Edits to a nanobody against bacterial protein TusB

Target, TusB: MLHIVNKSPYERNSLESCLRLAAKGSKVLLIEDAVTAAVRDGAFAAKLGAALQQVEVYALVPDLAARGLKDRVLPGVRLVDYGGFVDLVAESNPVQSWL

Starting nanobody, numbered sequentially along the chain: QVQLVESGGGMVQPGGSLRLSCAASGFTSRIVLQSWVRRAPGKGPEWVSTIYLLYGDTSYADSVKGRFTISRDNAKNTLYLQMNSLKPEDTALYYCTAFALIPGPGEEGEPLYWGQGTQVTVSS

This is the structural model for those sequences.
């Protein structure tokens, strides 16, 4: 199962709800402002780090780059470019969005 | 109703050119990005190119870099793929896709929309 989150955890509880409900071995894709959750010095880093033991977490590189965060990503978070994003979404069934 | 309608496919000789079009309609949520994905006979889907609507960034698979150009006319809600210097290995069914987020927390659905595809055949 692939979960997609686009809102910052500092704006909404969507990512927290996603991580609480996601089955072990699920994939979580962070896009747009949600990539700010993956910053290693951020307030959400501990929660995301714990979740990495249960789920795979991906962050879209262009969204990180647009926010100046490419060099600040928490270890264990996987980076995808546009091609990787499309492949991940296209090969997954089902997909859930968390707005 | 959401629709993606491709056109512009056909038969061309190696070295030829084609321009694919994809008209989008019926979207009620924001389109995040659009892509071209192709399926050659007997093969799985292969990503070709993406345009990210917010930034205008484009990206290409290595196999098409320098030969293909993705673009979008935002006023017409139409995606294009200019294909130059075509090779037999470019023969495939070309799909237009759009990624648009489904409103509402925890809603199931397919946020990736696909057209029906347009056939491109490159042969002597």
């Amino acid at each position: 199962m692939l979960h997609i989150v686009n809102k910052s955890p500092y704006e909404r509880n969507s990512l927290e709800s996603c991580l609480r409900l996601a089955a072990k071995g699920s994939k979580v894709l962070l896009i747009e402002d949600a990539v700010t959750a993956a910053v290693r010095d951020g307030a959400f880093a501990a929660k995301l780090g714990a979740a990495l033991q249960q789920v795979e977490v991906y962050a879209l590189v262009p969204d990180l780059a647009a926010r100046g965060l490419k060099d600040r990503v928490l270890p264990g978070v996987r980076l995808v470019d546009y091609g990787g994003f499309v492949d991940l979404v296209a090969e997954s069934n089902p997909v859930q969005s968390w707005l | 109703q959401v629709q993606l309608v491709e056109s512009g496919g056909g038969m061309v000789q190696p070295g030829g050119s084609l321009r694919l079009s994809c008209a989008a309609s019926g979207f009620t949520s924001r389109i995040v990005l659009q892509s071209w994905v192709r399926r050659a006979p007997g093969k799985g889907p292969e990503w070709v190119s993406t345009i990210y609507l917010l930034y205008g960034d484009t990206s290409y698979a290595d196999s098409v870099k320098g030969r293909f150009t993705i673009s979008r006319d935002n006023a017409k809600n139409t995606l294009y793929l200019q294909m130059n210097s075509l090779k037999p290995e470019d023969t495939a069914l070309y799909y237009c896709t759009a990624f648009a987020l489904i409103p509402g927390p925890g809603e199931e659905g397919e946020p990736l929309y696909w057209g029906q595809g347009t056939q491109v055949t490159v042969s002597s």

All structures and binding changes described here were computed predictions rather than measurements.

In round 1, swapping in R30G/G104Y/E107L gave a weaker predicted binder than the starting design. Binder Arg30 in CDR1 had formed a salt bridge with target Glu32, which glycine cannot make, while Gly104 and Glu107 in CDR3 had only grazed the target around Ser97. The variant could not be placed reliably, so the missing charge was just one possible cause.

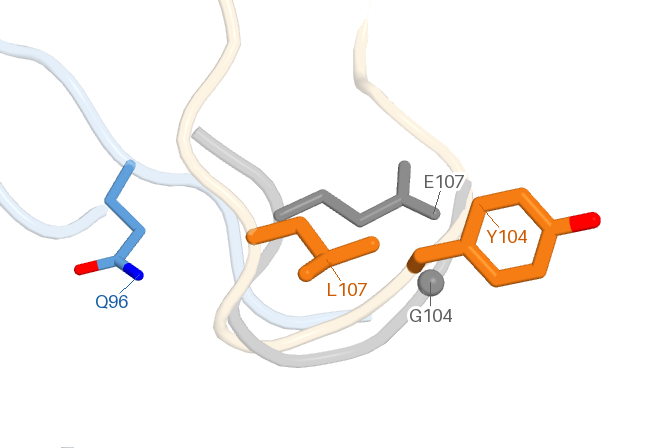
E107L and G104Y near target Gln96, with old side chains in gray, new ones in orange and target residues in blue. The close-ups each come from a single predicted structure, whose polar contacts are dashed; the text goes by what most predictions agree on, which may be fewer bonds.

Introduced in round 2, I102E/E108P/G109P was neutral for predicted binding. In CDR3, position 102 remained marginal, Pro108 gave up packing on target Gln96, and Pro109 lost a backbone hydrogen bond to target Val95. The backbone bond from binder Gly106 to target Ser97 also disappeared. This stretch of the loop thus appeared tolerant of change, and the starting design stayed the running best.

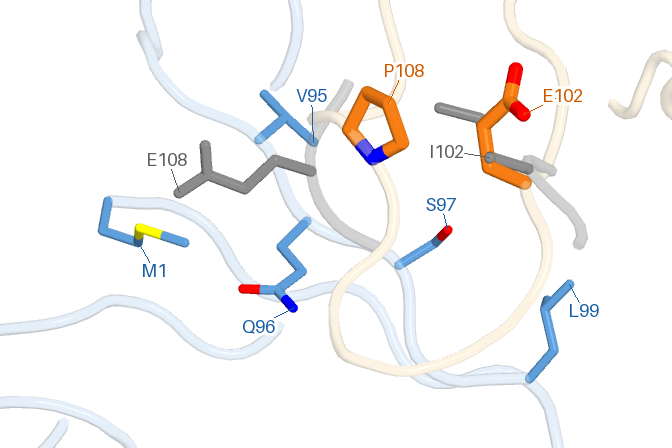
E108P and I102E with target Met1, Val95, Gln96, Ser97 and Leu99.

Round 3 tested V32Y, and predicted affinity worsened. Val32 in CDR1 had made only glancing contact with target Glu32. A bulky ring may have been hard to accommodate there, but no dependable model of the complex emerged to show it.

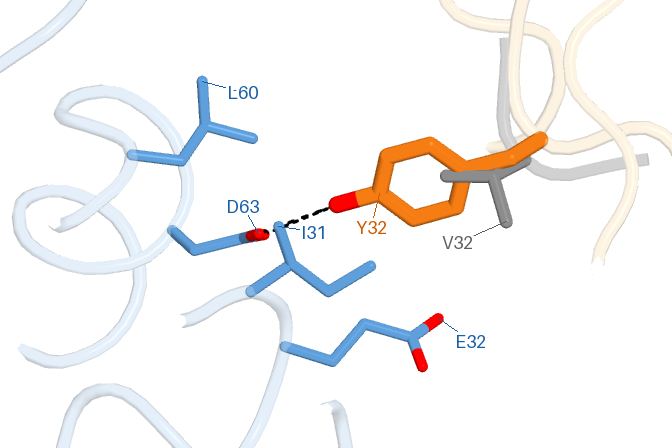
V32Y with target Ile31, Glu32, Leu60 and Asp63.

Under Y52R/P111L/L112F in round 4, the modelled interaction was favored. Tyr52 in CDR2 had packed against target Leu60, Asp63 and Tyr82 and hydrogen-bonded to Asp63. Arg52 instead formed salt bridges with target Glu32 and Asp63, while resting on and hydrogen-bonding to Tyr82. Its long, positive side chain suited this acidic patch, although binder Tyr55 lost its hydrogen bonds to target Asp63 and Arg67.

In CDR3, Leu111 kept the contact with target Val95 and added Ile4, while Phe112 kept target Val89 and Ala90 and added Val86. Both charge pairing and wider hydrophobic coverage could have contributed. The three edits were carried forward together as the running best.

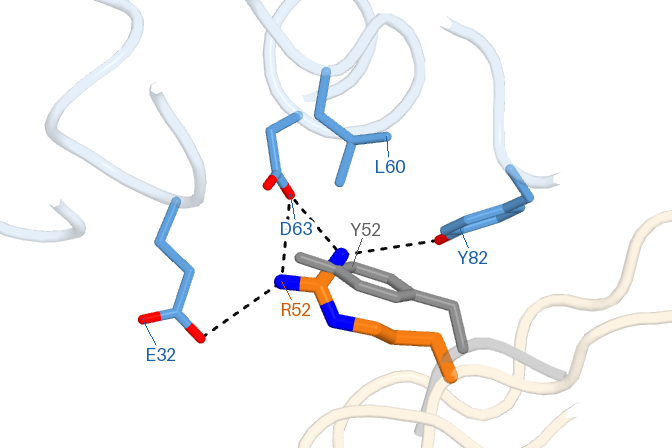
Y52R with target Glu32, Leu60, Asp63 and Tyr82.

With L54K swapped in for round 5, the binder ended up weaker in the prediction. Neither leucine nor lysine at this CDR2 position held a lasting contact with the target, but binder Arg52 lost its salt bridge to target Glu32. The added positive charge may have disturbed the nearby arginine.

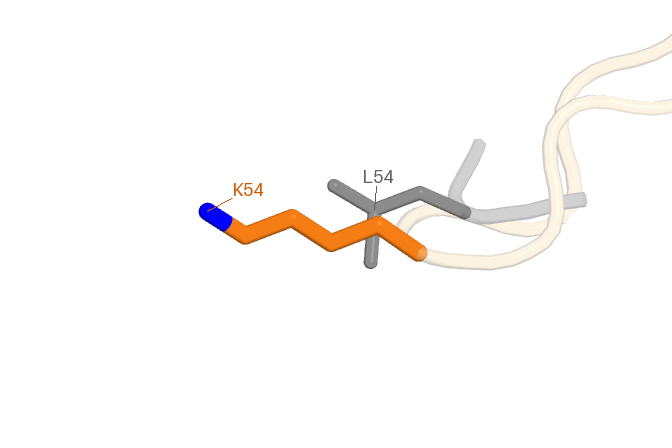
L54K, with no target residue close enough to be drawn.

Introduced in round 6, F99W/G106F/G109M was a large setback for predicted binding. Phe99 in CDR3 had sat against a hydrophobic patch of target Ile4, Ile31, Phe85 and Val89. Binder Gly106 had shared a backbone hydrogen bond with target Ser97, and binder Gly109 had brushed target Val95. Enlarging all three may have crowded the interface or reshaped the loop, though the variant's placement was uncertain.

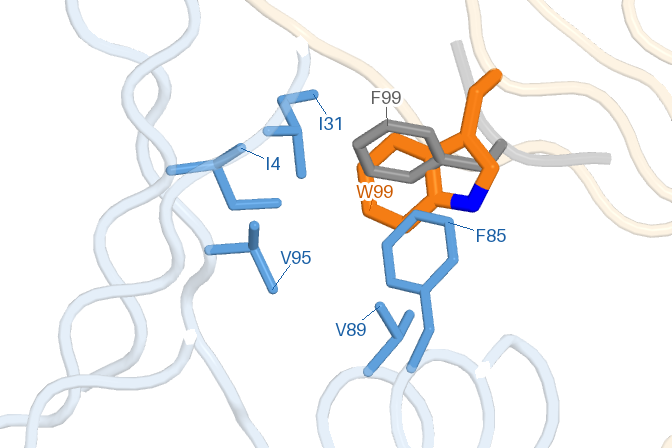
F99W with target Ile4, Ile31, Phe85, Val89 and Val95.

Round 7 tested F99I, and computed affinity fell. Of the target patch covered by phenylalanine, isoleucine reached only Phe85. The binder shifted, bringing its framework Val37 onto target Val86 while its Phe112 left that residue. Binder Leu33 also lost its packing, and binder Asp57 its hydrogen bond, with target Tyr82. The smaller, branched side chain apparently could not substitute for the ring.

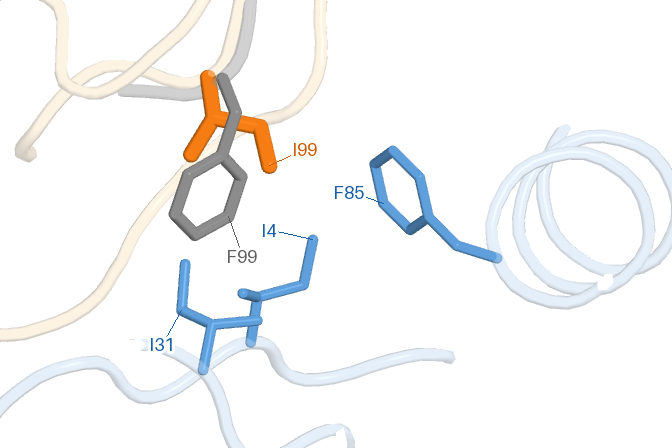
F99I with target Ile4, Ile31 and Phe85, the old binder laid onto the new pose.

Under L33D/T50M/P103F in round 8, the predicted interaction was strongly disfavored. Leu33 in CDR1 had lain against target Tyr82 and Phe85, Thr50 in CDR2 had also packed against Tyr82, and Pro103 in CDR3 had skimmed target Leu99. Burying aspartate against aromatic rings was a plausible cost, but without a reliable complex it could not be separated from the other edits.

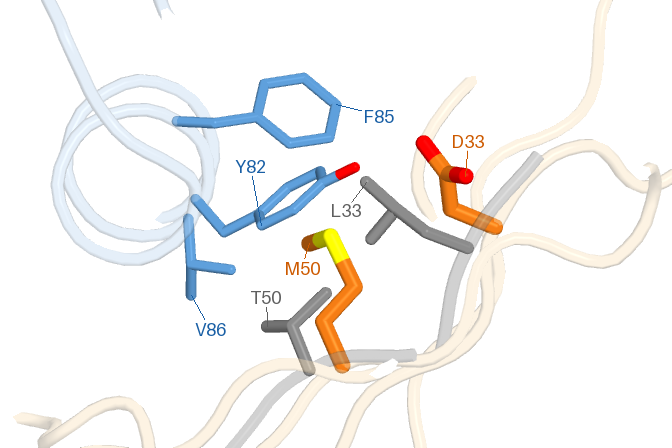
T50M and L33D with target Tyr82, Phe85 and Val86.

Swapping in V32P/L33I/L101W in round 9 left a far weaker predicted binder, with no well-defined position on the target. Leu101 in CDR3 had fitted against target Asn6, Ile31 and Leu99, where tryptophan may have been too large. Proline and isoleucine could also have distorted CDR1 where it met target Tyr82 and Phe85.

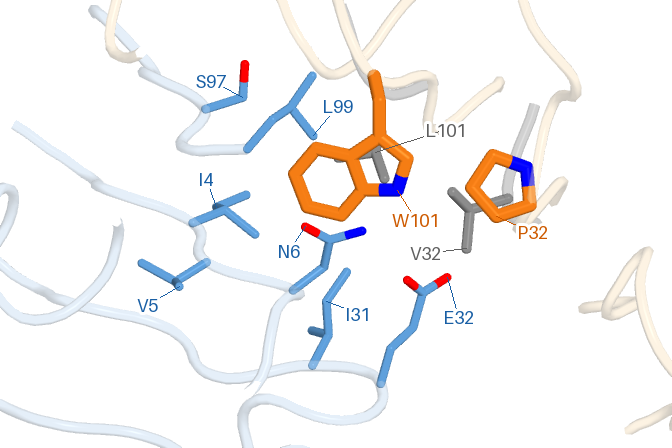
L101W and V32P with target residues including Asn6, Ile31, Glu32 and Leu99.

Introduced alone in round 10, F99Y was a large setback for modelled binding. The ring still met target Ile4, Ile31 and Phe85, but no longer Val89. Binder Arg52 lost its salt bridge to target Glu32, binder Asp57 its hydrogen bond to target Tyr82, and binder Phe112 its contact with target Val86. New packing by binder Val37 and Leu111 did not compensate. The hydroxyl group was probably a poor fit for this nonpolar site.

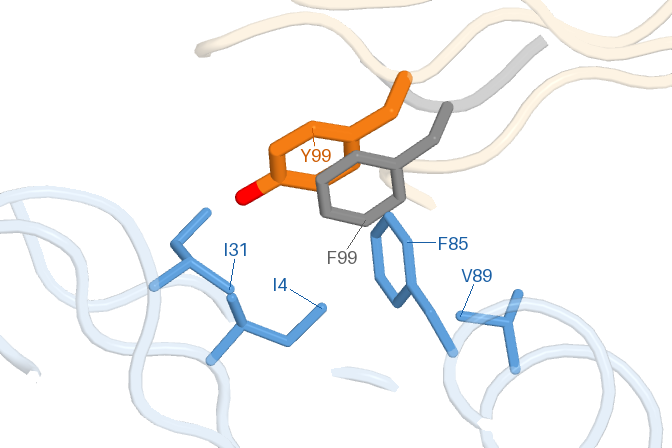
F99Y with target Ile4, Ile31, Phe85 and Val89.

Round 11 tested F99K/G104E/G106M, and predicted affinity dropped sharply. The edits put a charge where binder Phe99 had met hydrophobic side chains and replaced two flexible CDR3 glycines near target Ser97. Either change could have been costly, and no trustworthy structure was available to distinguish them.

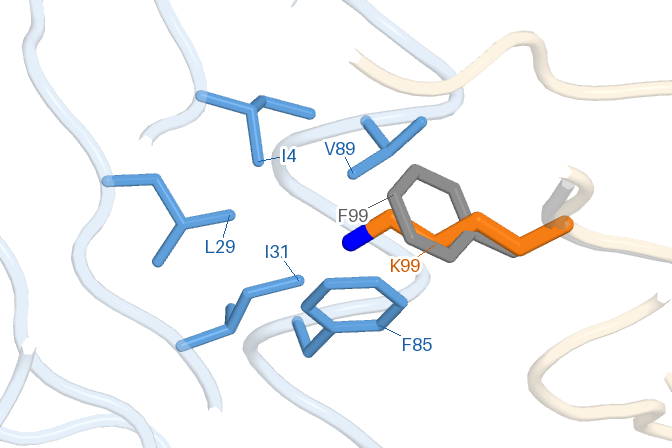
F99K with target Ile4, Leu29, Ile31, Phe85 and Val89, the variant laid onto the earlier design's pose.

Under R52Y/E108P/F112L in round 12, the computed interaction was disfavored. Restoring binder Tyr52 removed the salt bridges to target Glu32 and Asp63, although it hydrogen-bonded to Asp63 and binder Tyr55 regained its earlier bonds. Binder Leu112 fell short of target Val86, and binder position 108 exchanged target Gln96 for Met1. The result was consistent with a benefit from the binder's Arg52 or Phe112 but isolated neither.

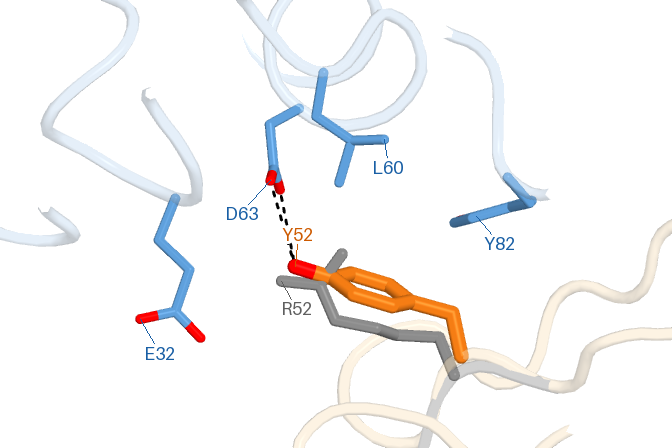
R52Y with target Glu32, Leu60, Asp63 and Tyr82.

Swapping in L111R in round 13 produced a weaker predicted binder. Binder Leu111 had covered target Ile4 and Val95, whereas arginine found no stable partner. The binder moved, and its Glu110 came to lie against target Ile4. These nonpolar strand residues seemed to prefer a hydrophobic neighbor.

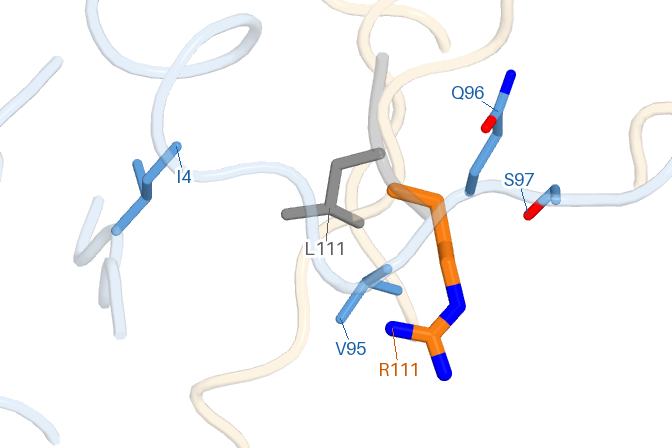
L111R with target Ile4, Val95, Gln96 and Ser97.

Introduced in round 14, E110K was an improvement for predicted binding. Neither side chain at this CDR3 position engaged the target steadily, so direct contacts did not explain the gain. Elsewhere, binder Leu101 gained a backbone hydrogen bond to target Ser97, and binder Ile102 and Leu111 settled against target Leu99 and Ser97, respectively. The charge reversal may have changed how the loop lay along the target's C-terminal end. The edit was carried forward into the running best.

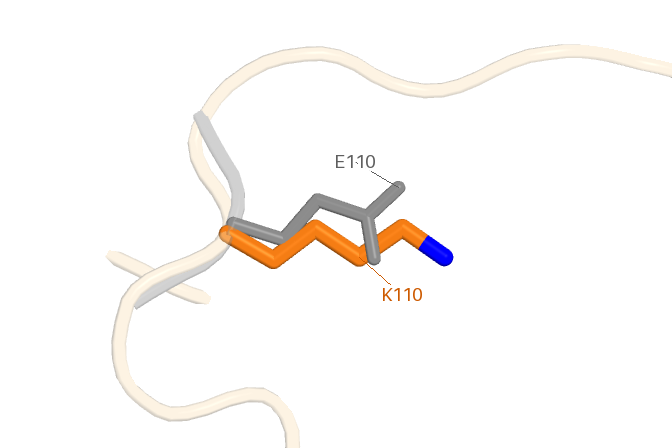
E110K, with no target residue close enough to be drawn.

Round 15 tested L33I/L101F/L111T, and expected affinity worsened greatly. Binder Ile33 kept target Tyr82 but lost Phe85. Binder Phe101 still met target Asn6 and Leu99 but lacked the backbone bond to Ser97, and the binder's smaller, polar Thr111 no longer covered target Val95. The binder shifted, and its Arg30 and Arg52 lost their salt bridges to target Glu32. No single edit could be blamed.

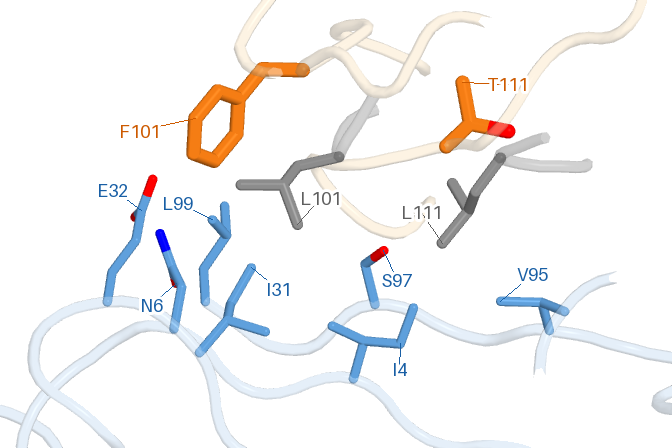
L101F and L111T with target residues including Asn6, Val95, Ser97 and Leu99.

Under F99L in round 16, the predicted interaction was disfavored. In the running best, binder Phe99 lay against target Ile4 and Phe85, and leucine retained only Phe85. Despite new packing elsewhere, target Tyr82 lost packing from binder Leu33 and Arg52 and its hydrogen bond with binder Asp57. As with isoleucine, hydrophobicity alone appeared insufficient.

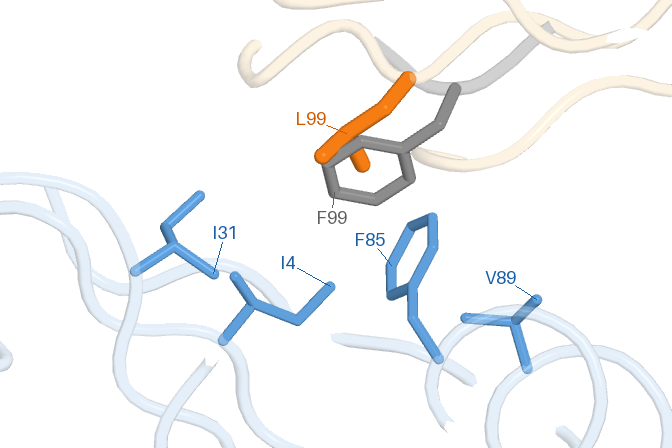
F99L with target Ile4, Ile31, Phe85 and Val89.

With L33I/D57M/F112L swapped in for round 17, the binder was predicted to be far weaker. Binder Ile33 held target Phe85 but lost Tyr82. Met57 in CDR2 gave up aspartate's packing and hydrogen bond with target Tyr82 and merely grazed Ala66, while binder Leu112 lost target Val86. The binder also lost its Arg30 salt bridge, Leu101 backbone bond and Ile102 packing, although its Gly109 regained a backbone bond to target Val95. A looser hold on target Tyr82 probably contributed.

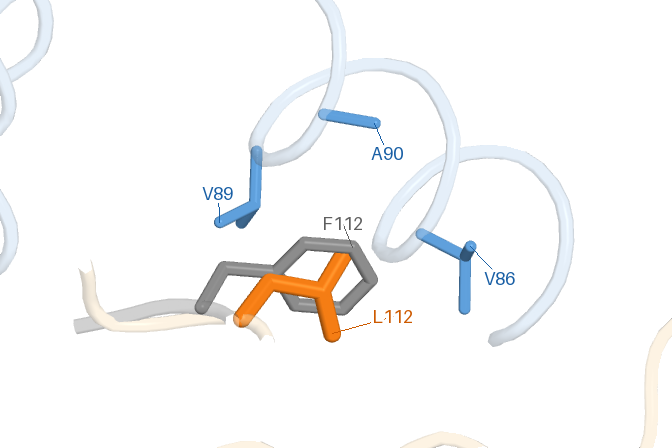
F112L with target Val86, Val89 and Ala90.

The best design overall came from round 14 and carried Y52R/E110K/P111L/L112F. Its predicted binding was far better than that of the starting design, and its interface was modelled with moderate confidence.

Final sequence: QVQLVESGGGMVQPGGSLRLSCAASGFTSRIVLQSWVRRAPGKGPEWVSTIRLLYGDTSYADSVKGRFTISRDNAKNTLYLQMNSLKPEDTALYYCTAFALIPGPGEEGKLFYWGQGTQVTVSS

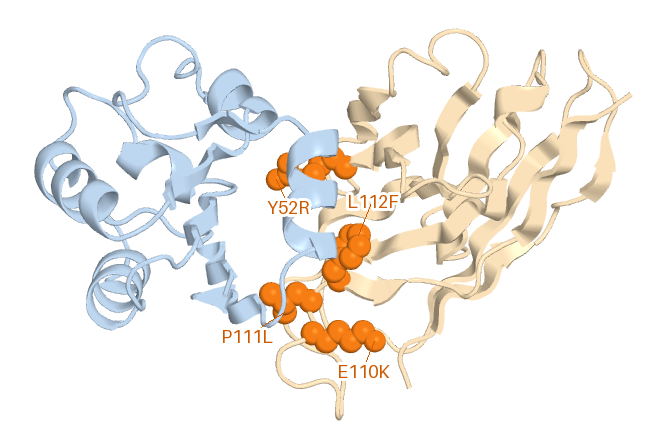
The final complex, with the target in pale blue, the binder in pale orange and side chains that differ from the start as orange spheres.

The predictions favored a binder that matched the hydrophobic surface of TusB and paired with its adjacent acidic residues. The clearest preference was phenylalanine at binder position 99, against target Ile4 and Phe85, where isoleucine, leucine and especially tyrosine each did worse. Binder Leu111 on target Val95 outperformed arginine, and lysine outperformed glutamate at binder position 110, apparently indirectly.

Evidence from combined edits was less direct. It favored binder Arg30 and Arg52 at target Glu32, with Arg52 also reaching target Asp63, and binder Phe112 on target Val86, Val89 and Ala90. It also supported keeping binder Leu33, Thr50 and Asp57 around target Tyr82, and binder Leu101 against target Asn6 and Leu99. The changes to avoid were charged or polar groups at the hydrophobic contacts, lysine at binder position 54, and bulky rings at binder position 32 and possibly 101.